Designing an antibody Fv against the RWD domain of human WDR59

The starting design is an antibody Fv modelled against the RWD domain of human WDR59, a subunit of the GATOR2 complex. Every structure and binding effect described here is a computational prediction, not a measurement.

Starting design: VH: QVQLQQSGPRLVRPSQTLSLTCAISGDSISAINVLWSWIRQSPSRGLEWLGRTYRDFRWLNDYAVSVKSRITVNPDTSRNQFTLQLNSVTPEDTALYYCARLSDNNDDGDDGRDYWGQGTLVTVSS VL: QSALTQPASVSGSPGQSITISCTGTSSDVGNLELVSWYQQHPDKAPKVLLYEFNKRPSGVSSRFSGSKSGNTASLTISGLQAEDQADYHCSSVDGGLLYVFGGGTKLTVL

Target: QEFSLINVQIRNVNVEMDAADRSCTVSVHCSNHRVKMLVKFPAQYPNNAAPSFQFINPTTITSTMKAKLLKILKDTALQKVKRGQSCLEPCLRQLVSCLESF

The predicted pose of the binder on its target:
């Protein structure tokens, strides 16, 4: 099973895939915030195996905000992968929603 | 302990390129999530952040709008240092120049400290 | 000039508390969560006192505290001492992820 190209179309979100590394870099530019996030996918993804998320400096958000978001994204990812479902799009939509409320 | 040591000429003629070097000890220029910056200070403008170099997969730069057309900040990984080049200088570029590793809003392994070079007063004059 | 405005000077007597303000003057500098405060003695590099508006690095006295309200971040120095006489600078990150400094404040201890 090859890691397939992930195609996510969300306003203010740019996703740059690295299929060989099984990773992507997510950049979000919404009204008050800019963040970059590295997402790494385990080989079993999405089958009961959630990706890892890591913010990459610089960002407009604090360390406290990053920790809160990482927990939310991890929880969202786990809900999806327990059902064998991909999680990237719902995680990114939640990231944008949280950033807009900050 | 992280230390930043600056070097470079202190007198530069108008229209020339100002070049400064910042050597890093106690840390790696290649560290992820570390931002390596240049700042200058003058009586008329106070502290002025000029730009930075950093990396994720690749080397990236951000530059202050006021100098973006003239500035380059480069890493030198083999020597564990980074440089400032400011082209086409005028007497208004006369300032005390610092390199710094500024306090990181995402540094879980650091207690929020910053590290600054000793400063280099650069005079731009004929 | 700077998108962060500080008073040019403040003064206080030993033992007093003083507050230095740092006000964002445009939407480009609206995230005061990322304000840092620096102390600078004459002929020395700046040194961070606070980051993320109210977090204190190890080794910085608890006499230095930070707060924010609206578009203004504040540095409070309690129990003012002669050694606190210095320049104080605020900084933040603008919407384009660029660092910006305030104009600086000279603190005189009377």
């Amino acid at each position: 099973q090859e890691f397939s190209l992930i195609n996510v179309q969300i306003r203010n979100v740019n996703v740059e895939m690295d299929a060989a590394d099984r990773s992507c870099t997510v950049s979000v530019h919404c009204s008050n915030h800019r963040v970059k996030m590295l997402v790494k996918f385990p080989a079993q993804y999405p089958n009961n195996a959630a990706p890892s998320f890591q913010f990459i400096n610089p960002t407009t958000i604090t360390s406290t905000m990053k920790a809160k978001l990482l927990k939310i994204l991890k929880d969202t990812a786990l809900q999806k992968v327990k059902r064998g479902q991909s999680c990237l799009e719902p995680c990114l939509r939640q990231l944008v929603s949280c950033l807009e409320s900050f | 302990q992280v230390q930043l040591q600056q070097s470079g000429p202190r007198l530069v003629r108008p229209s020339q390129t100002l070049s400064l070097t910042c050597a890093i000890s106690g840390d790696s220029i290649s560290a992820i999530n570390v931002l390596w910056s240049w700042i200058r200070q003058s009586p008329s403008r106070g502290l002025e952040w000029l730009g930075r170099t950093y990396r994720d997969f690749r080397w990236l730069n951000d530059y202050a709008v006021s100098v973006k057309s003239r500035i380059t900040v480069n890493p030198d990984t083999s020597r564990n240092q980074f440089t400032l080049q400011l082209n086409s200088v005028t007497p208004e570029d006369t300032a005390l120049y610092y390199c710094a590793r500024l306090s990181d809003n995402n540094d879980d392994g650091d207690d929020g400290r910053d590290y600054w070079g000793q400063g280099t007063l650069v005079t731009v004059s004929s | 000039q700077s998108a962060l405005t500080q008073p040019a000077s403040v003064s206080g007597s030993p033992g007093q508390s003083i507050t230095i303000s740092c006000t964002g003057t445009s939407s480009d500098v609206g995230n005061l969560e990322l304000v840092s405060w620096y102390q600078q003695h004459p002929d020395k590099a700046p040194k961070v006192l606070l980051y993320e508006f109210n977090k204190r690095p190890s080794g910085v006295s608890s006499r230095f505290s930070g707060s924010k309200s609206g578009n203004t971040a504040s540095l409070t120095i309690s129990g003012l001492q002669a050694e606190d006489q210095a320049d104080y600078h605020c900084s933040s990150v603008d919407g384009g992820l660029l660092y910006v400094f305030g104009g600086g404040t000279k603190l005189t201890v009377l």

Numbering runs sequentially along each chain. Binder residues are always marked heavy or light, and all others are the target's.

The Fv sits over the target loop from I56 to T62. Heavy N33 hydrogen-bonds to N57, while heavy L35, heavy R52 and heavy Y54 surround P58. Light L97 and light L34 cover the loop's later residues, and light E52 and light K55 hydrogen-bond to S63, where a helix begins. On a nearby strand, heavy D56 pairs with K36 and the backbone of light G95 meets R34.

1. Heavy Y54->L / heavy N106->Y / light G96->D. The tyrosine rests on target P58, the asparagine grazes N57 and K66, and the glycine grazes R34. This mutant is predicted to underperform the starting design. Heavy L54 touches N57 instead, heavy Y106 meets S63, and light D96 forms a salt bridge with R34. Reduced heavy-chain packing on P58 and the loss of the K36 salt bridge may outweigh those gains.

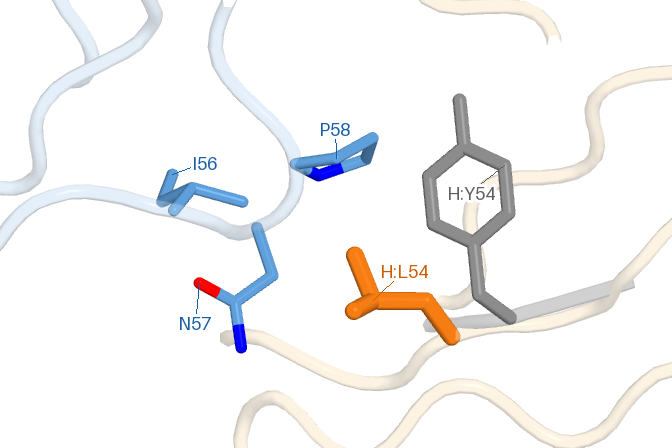
Heavy Y54->L near target I56, N57 and P58, with the old side chain gray, the new one orange and target residues blue. Only one of the repeated predictions is pictured each time, with dashes for its possible hydrogen bonds; the text goes by what most predictions agree on, which may be fewer bonds.

2. Heavy D56->I / heavy N106->S / light G96->N. The aspartate pairs with target K36 and touches I56, while the other two make only glancing contact. Swapped into the current lead, these mutations impair predicted binding. The isoleucine keeps the packing but cannot pair with lysine, and light N96 hydrogen-bonds to R34. Heavy N33 also loses a bond to N57, so a weaker hold on the loop may contribute.

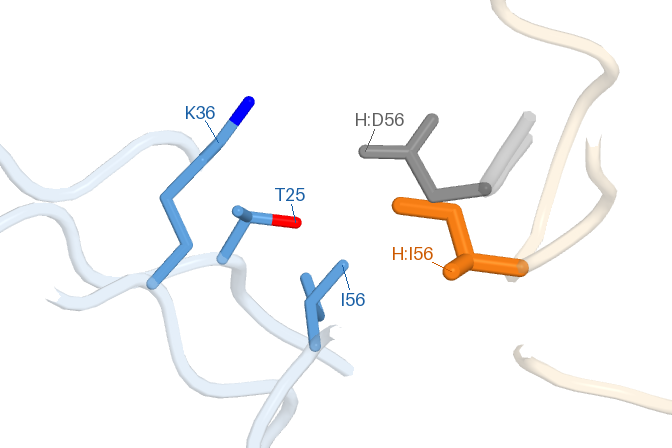
Heavy D56->I beside target T25, K36 and I56.

3. Heavy N33->T / light L34->M / light E52->S. The originals respectively bond to target N57, cover T60 and T62, and bond to S63. The complex is likely far looser than with the current lead. No reliable binding geometry emerges, plausibly because three attachment points change together.

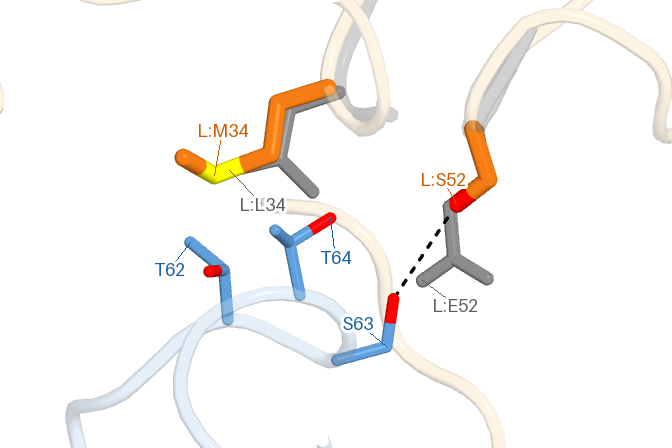
Light L34->M / light E52->S near target T62, S63 and T64, with the old binder overlaid on the new pose.

4. Heavy Y54->W / heavy N106->L. The tyrosine lies against target P58, and the asparagine skims N57 and K66. This mutant should bind less tightly than the current lead. The tryptophan covers both N57 and P58, and the leucine's backbone bonds to K66, so the contacts don't explain the decline.

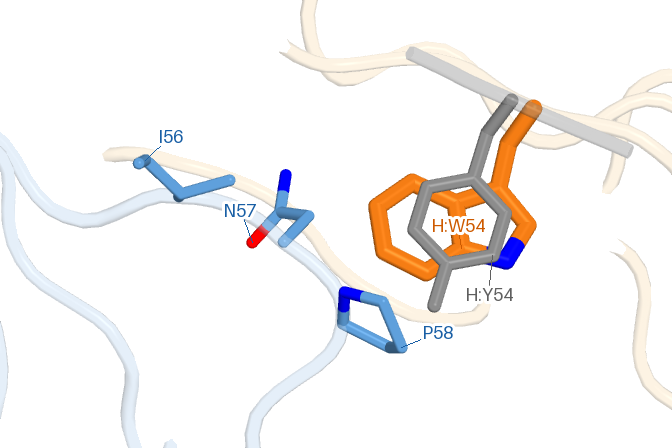
Heavy Y54->W beside target I56, N57 and P58.

5. Heavy L35->N / light N31->H / light E33->A. The leucine packs against target N57 and P58, the asparagine brushes H33, and the glutamate touches T62 and M65. Binding probably deteriorates. Heavy N35 and light H31 bond to the backbones of target N57 and N32 respectively, and light A33 touches T60. However, heavy N33 lets go of N57, suggesting that a polar replacement for the leucine unsettles this patch.

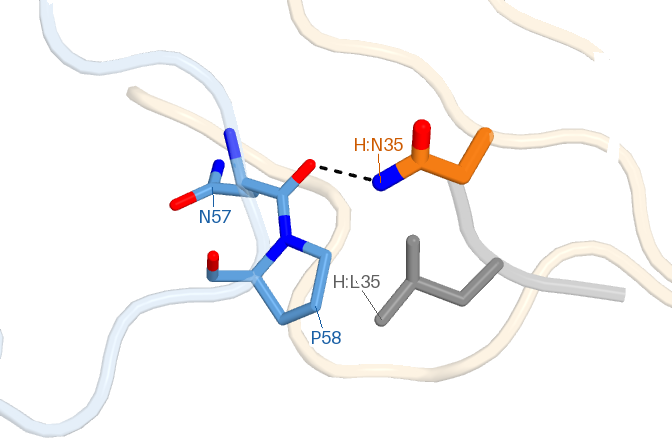
Heavy L35->N next to target N57 and P58.

6. Heavy D104->Q / light L97->A. The aspartate in CDR-H3 hardly reaches target N57, while the leucine in CDR-L3 spans R34 and P58 through T60. Predicted binding outperforms the current lead's, and both mutations carry forward. Heavy Q104 bonds to the T59 backbone, and light A97 still touches R34, P58 and T59. Heavy N33 gains a bond to N57, and heavy Y54 one to R34. The smaller alanine may let the loop settle while the longer glutamine reaches it, though their effects can't be separated.

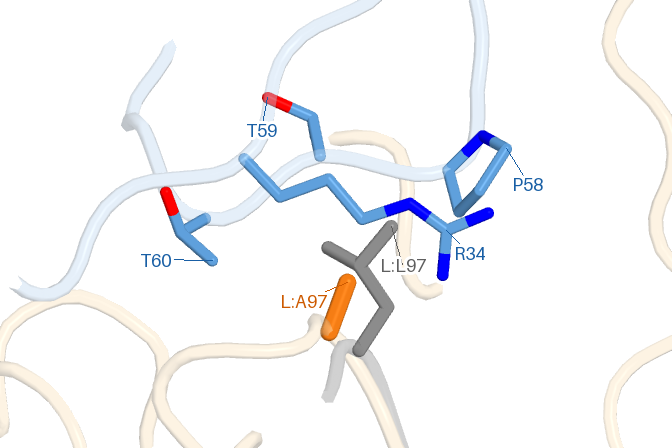
Light L97->A among target R34, P58, T59 and T60.

7. Heavy N106->S / light F53->D. The asparagine grazes target K66, and the phenylalanine has no lasting contact. These mutations don't appreciably alter predicted binding and are not kept. Neither new residue engages much. New CDR-H3 bonds to S63 may offset the lost bond between heavy Q104 and T59.

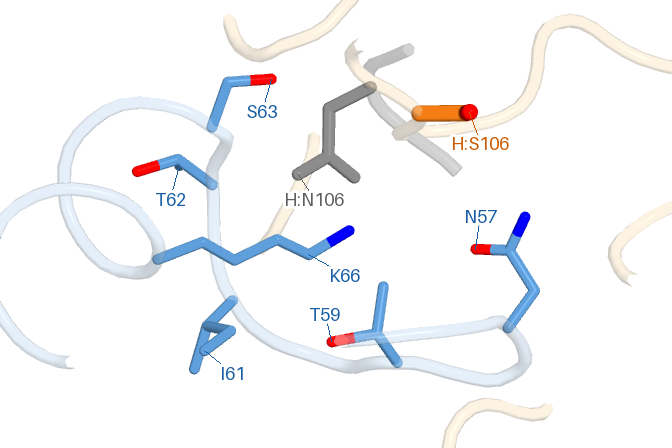
Heavy N106->S with target residues including N57, S63 and K66.

8. Heavy S103->Q / light E33->N / light G95->S. The serine makes no steady contact, the glutamate rests on target T62, and the glycine now only skims the area around N32 and R34. The complex is likely slightly tighter, making this the current lead. Light S95 packs against N32, light N33 keeps T62, and heavy Q103 stays unengaged. Filling a small gap beside N32 is a plausible but unproven explanation.

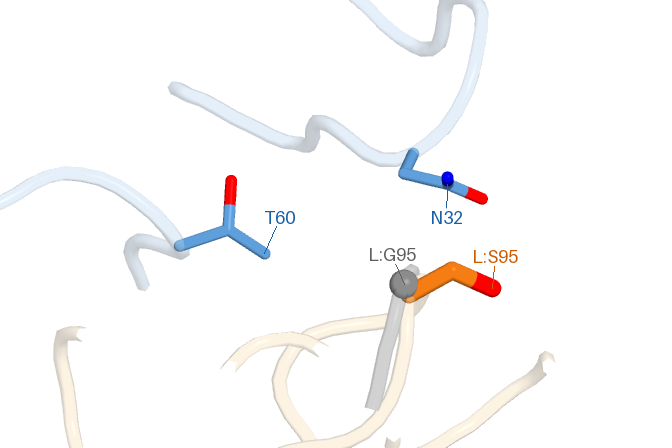
Light G95->S near target N32 and T60.

9. Heavy D110->E / light D94->T / light G96->S. The first has no stable contact, the second brushes target T60, and the glycine's backbone bonds to R34. This mutant should bind about as well as the current lead, which stays. All three positions behave as before, which makes sense for a bond that needs no particular side chain.

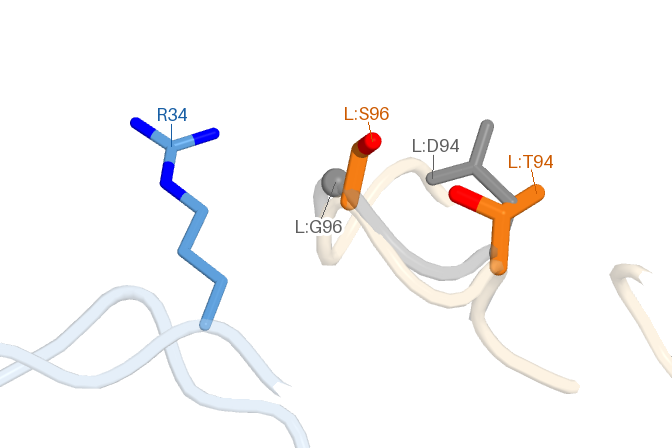
Light G96->S / light D94->T beside target R34.

10. Heavy R52->L / heavy R58->Y / light S95->Q. Heavy R52 packs against target P58 close to the similarly charged R34, heavy R58 pairs with E16, and light S95 touches N32. Binding probably deteriorates sharply, and the Fv cannot be placed with confidence. Any relief of charge repulsion may be worth less than the arginines' packing and salt bridge.

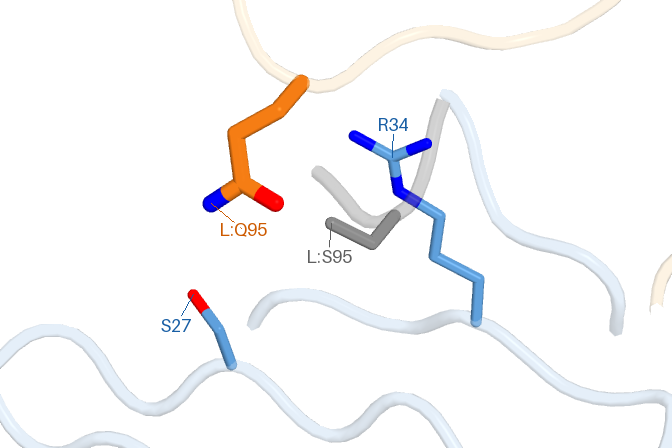
Light S95->Q near target S27 and R34, with the old binder superimposed on the new pose.

11. Heavy Q104->A / light N31->L / light E52->Q. In the current lead these hydrogen-bond to target N57, T60 and S63 respectively. The mutant is predicted to underperform by a wide margin, with no dependable pose. Leucine has no polar side chain to offer T60, and neutral glutamine may suit the start of the helix less well than glutamate.

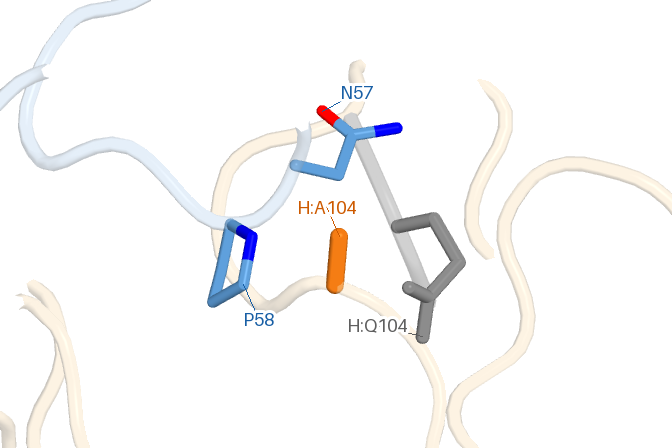
Heavy Q104->A beside target N57 and P58.

12. Heavy Q104->D / heavy R113->K / light A97->V. The glutamine's backbone bonds to target N57, the arginine has no steady contact, and the alanine touches R34, P58 and T59. Together these mutations impair modelled binding. The valine keeps the same partners, but neither heavy D104 nor heavy K113 engages, and heavy N33 loses a bond to N57. This partly undoes mutant 6 and fits a preference for the glutamine and alanine pair.

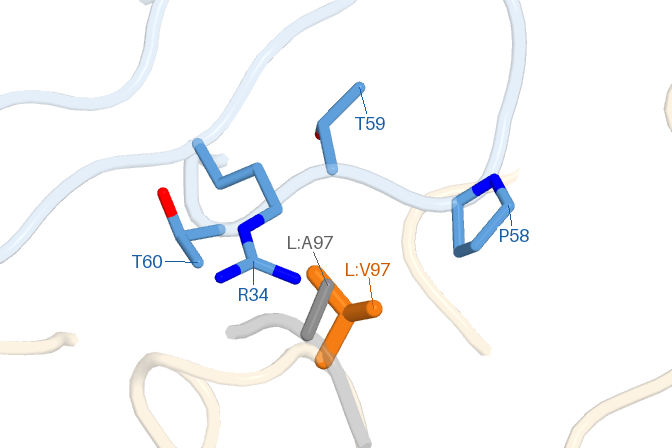
Light A97->V among target R34, P58, T59 and T60.

13. Heavy R52->L / light L34->Y / light D94->T. The arginine contacts target P58, the leucine lies along T60 through T62, and the aspartate grazes T60. The complex is likely much looser, and its geometry is uncertain. Light T94 is tolerated in mutant 9, so suspicion falls on losing the arginine or crowding the loop with tyrosine.

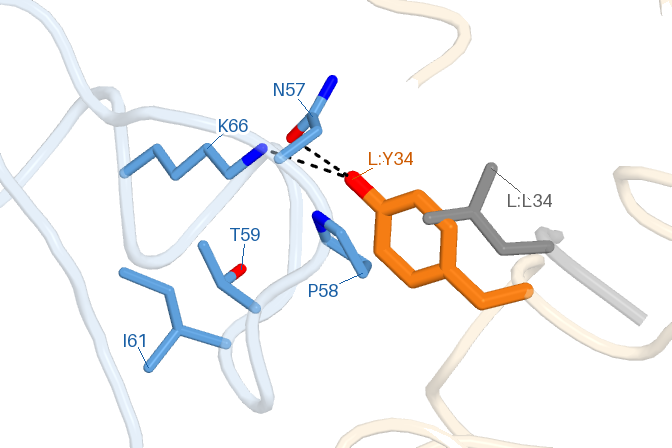
Light L34->Y near target N57, P58, T59, I61 and K66, with the old binder overlaid on the new pose.

14. Heavy N33->L / light S95->Y. The asparagine touches target I56 and bonds to both the backbone and side chain of N57, while the serine touches N32. This mutant should bind far less tightly. Heavy L33 keeps the packing and its own backbone bond, and light Y95 covers S31 and N32. Losing the amide's hydrogen bonds is the likeliest cost, although the bulky tyrosine may contribute.

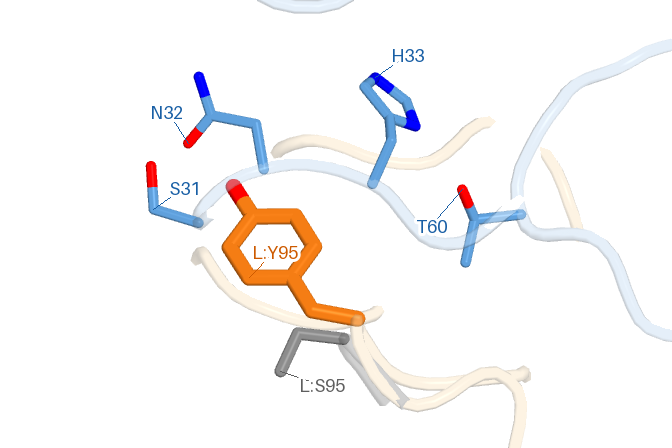
Light S95->Y beside target S31, N32, H33 and T60.

15. Heavy N33->H / heavy F57->H / light L34->N. The asparagine holds target N57, the phenylalanine rests on E16, and the leucine covers T60 through T62. Binding probably deteriorates greatly. The replacements hydrogen-bond to Q54, E16 and the T60 backbone respectively. These bonds apparently cannot replace the asparagine's side-chain bonds to N57 and the leucine's broad packing.

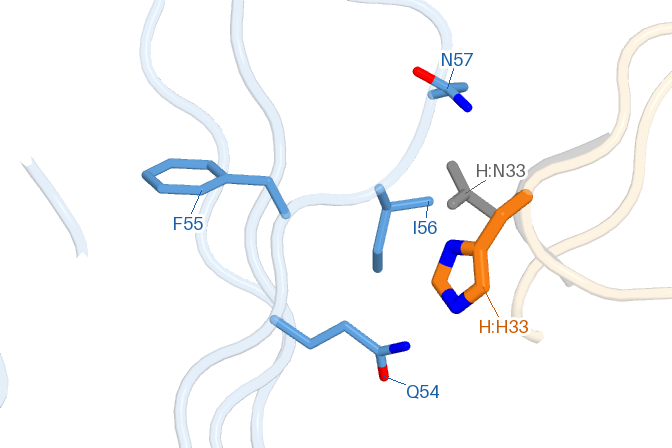
Heavy N33->H alongside target Q54, F55, I56 and N57.

16. Heavy R52->W / heavy Q104->M / light E52->L. The originals engage target P58, N57, and T62 with S63, respectively. Computed binding falls far short of the current lead's, and no trustworthy arrangement appears. Leucine cannot reproduce the glutamate's bonds to S63, and tryptophan may be too bulky beside P58.

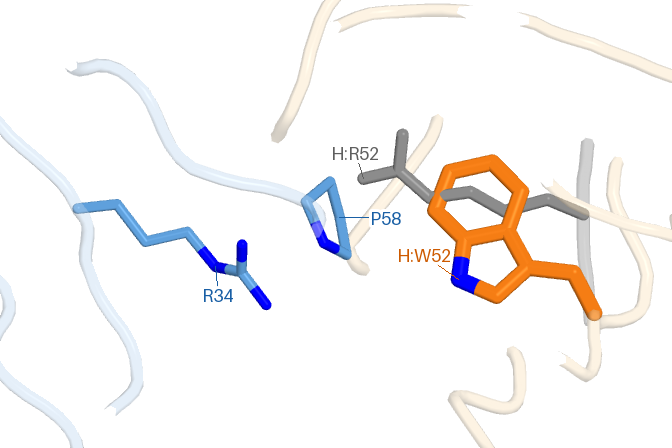
Heavy R52->W near target R34 and P58.

17. Heavy D56->T / heavy L60->Y / heavy N105->A. The aspartate pairs with target K36, the leucine just reaches that same lysine, and the asparagine's backbone bonds to K66. These mutations slightly boost predicted binding and carry forward. Heavy T56 bonds to T25, heavy Y60 bonds to E16 and lies against K36, and heavy A105 touches T62. Wider contact with the target's strands may more than repay the lost salt bridge.

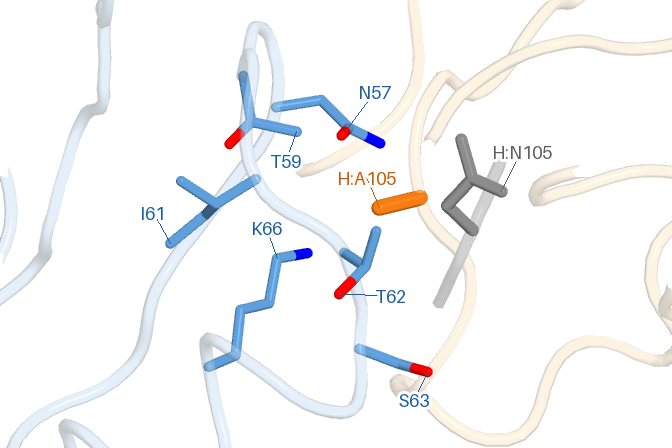
Heavy N105->A with target residues including T62, S63 and K66.

18. Heavy N106->G / light D94->T / light G96->S. The first two skim target S63 and T60 respectively, and the glycine's backbone bonds to R34. This mutant should bind about as well as the current lead and is not adopted. All three replacements make only faint contact. Light L32 gains packing on T60, perhaps balancing losses at I56 and T62.

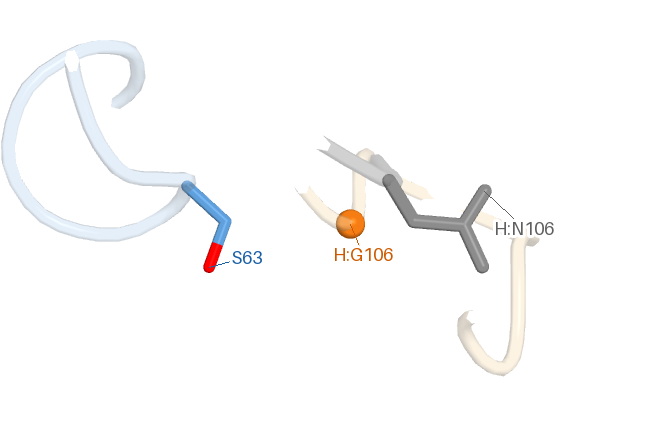
Heavy N106->G near target S63.

19. Heavy N106->G / light F53->V / light G96->S. The asparagine brushes target S63, the phenylalanine is unengaged, and the glycine bonds to R34. Binding probably persists unchanged, so the current lead stays. Heavy G106 and light V53 remain peripheral, while light S96 keeps the R34 bond and adds one to H29. Lost packing on K36 and T62 may cancel that gain.

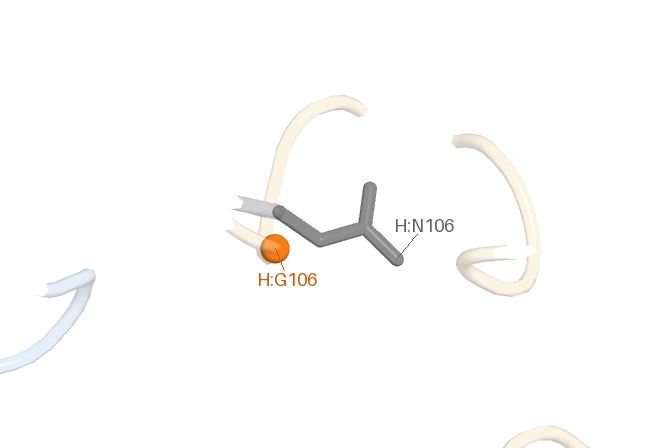
Heavy N106->G, with no target residue close enough to draw.

The best design overall is mutant 17, which is predicted to bind far better than the start. It carries heavy D56->T / L60->Y / S103->Q / D104->Q / N105->A and light E33->N / G95->S / L97->A.

Final design: VH: QVQLQQSGPRLVRPSQTLSLTCAISGDSISAINVLWSWIRQSPSRGLEWLGRTYRTFRWYNDYAVSVKSRITVNPDTSRNQFTLQLNSVTPEDTALYYCARLQQANDDGDDGRDYWGQGTLVTVSS VL: QSALTQPASVSGSPGQSITISCTGTSSDVGNLNLVSWYQQHPDKAPKVLLYEFNKRPSGVSSRFSGSKSGNTASLTISGLQAEDQADYHCSSVDSGALYVFGGGTKLTVL

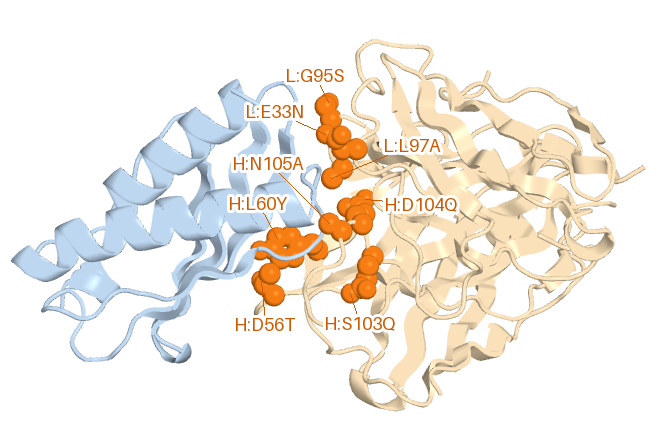
The final complex, with the target pale blue, the binder pale orange and side chains that differ from the start as orange spheres.

The predictions favor a binder that holds the target from N57 to S63, with polar side chains at the ends and packing between. That means asparagine at heavy 33 for N57 and glutamate at light 52 for S63. Between them, heavy L35, heavy R52 and heavy Y54 surround P58, and light L34 lies along T60 through T62. Every mutant replacing heavy N33, heavy R52, light L34 or light E52 is predicted to bind far worse, although none of these changes alone.

Around that core, the predictions favor glutamine at heavy 104 together with a small alanine at light 97. Slighter gains come with combinations that put serine at light 95, or hydroxyl-bearing residues at heavy 56 and heavy 60 facing target T25 and E16. Changes at light 53, light 94 and heavy 110 appear to matter little, as do small residues at heavy 106 and serine at light 96.

The predictions argue against making the loop-packing leucines polar, removing the side chains that hydrogen-bond to N57 and S63, or replacing heavy R52 just because it sits near another positive charge. New contacts at the rim don't appear to make up for a weaker hold on the loop.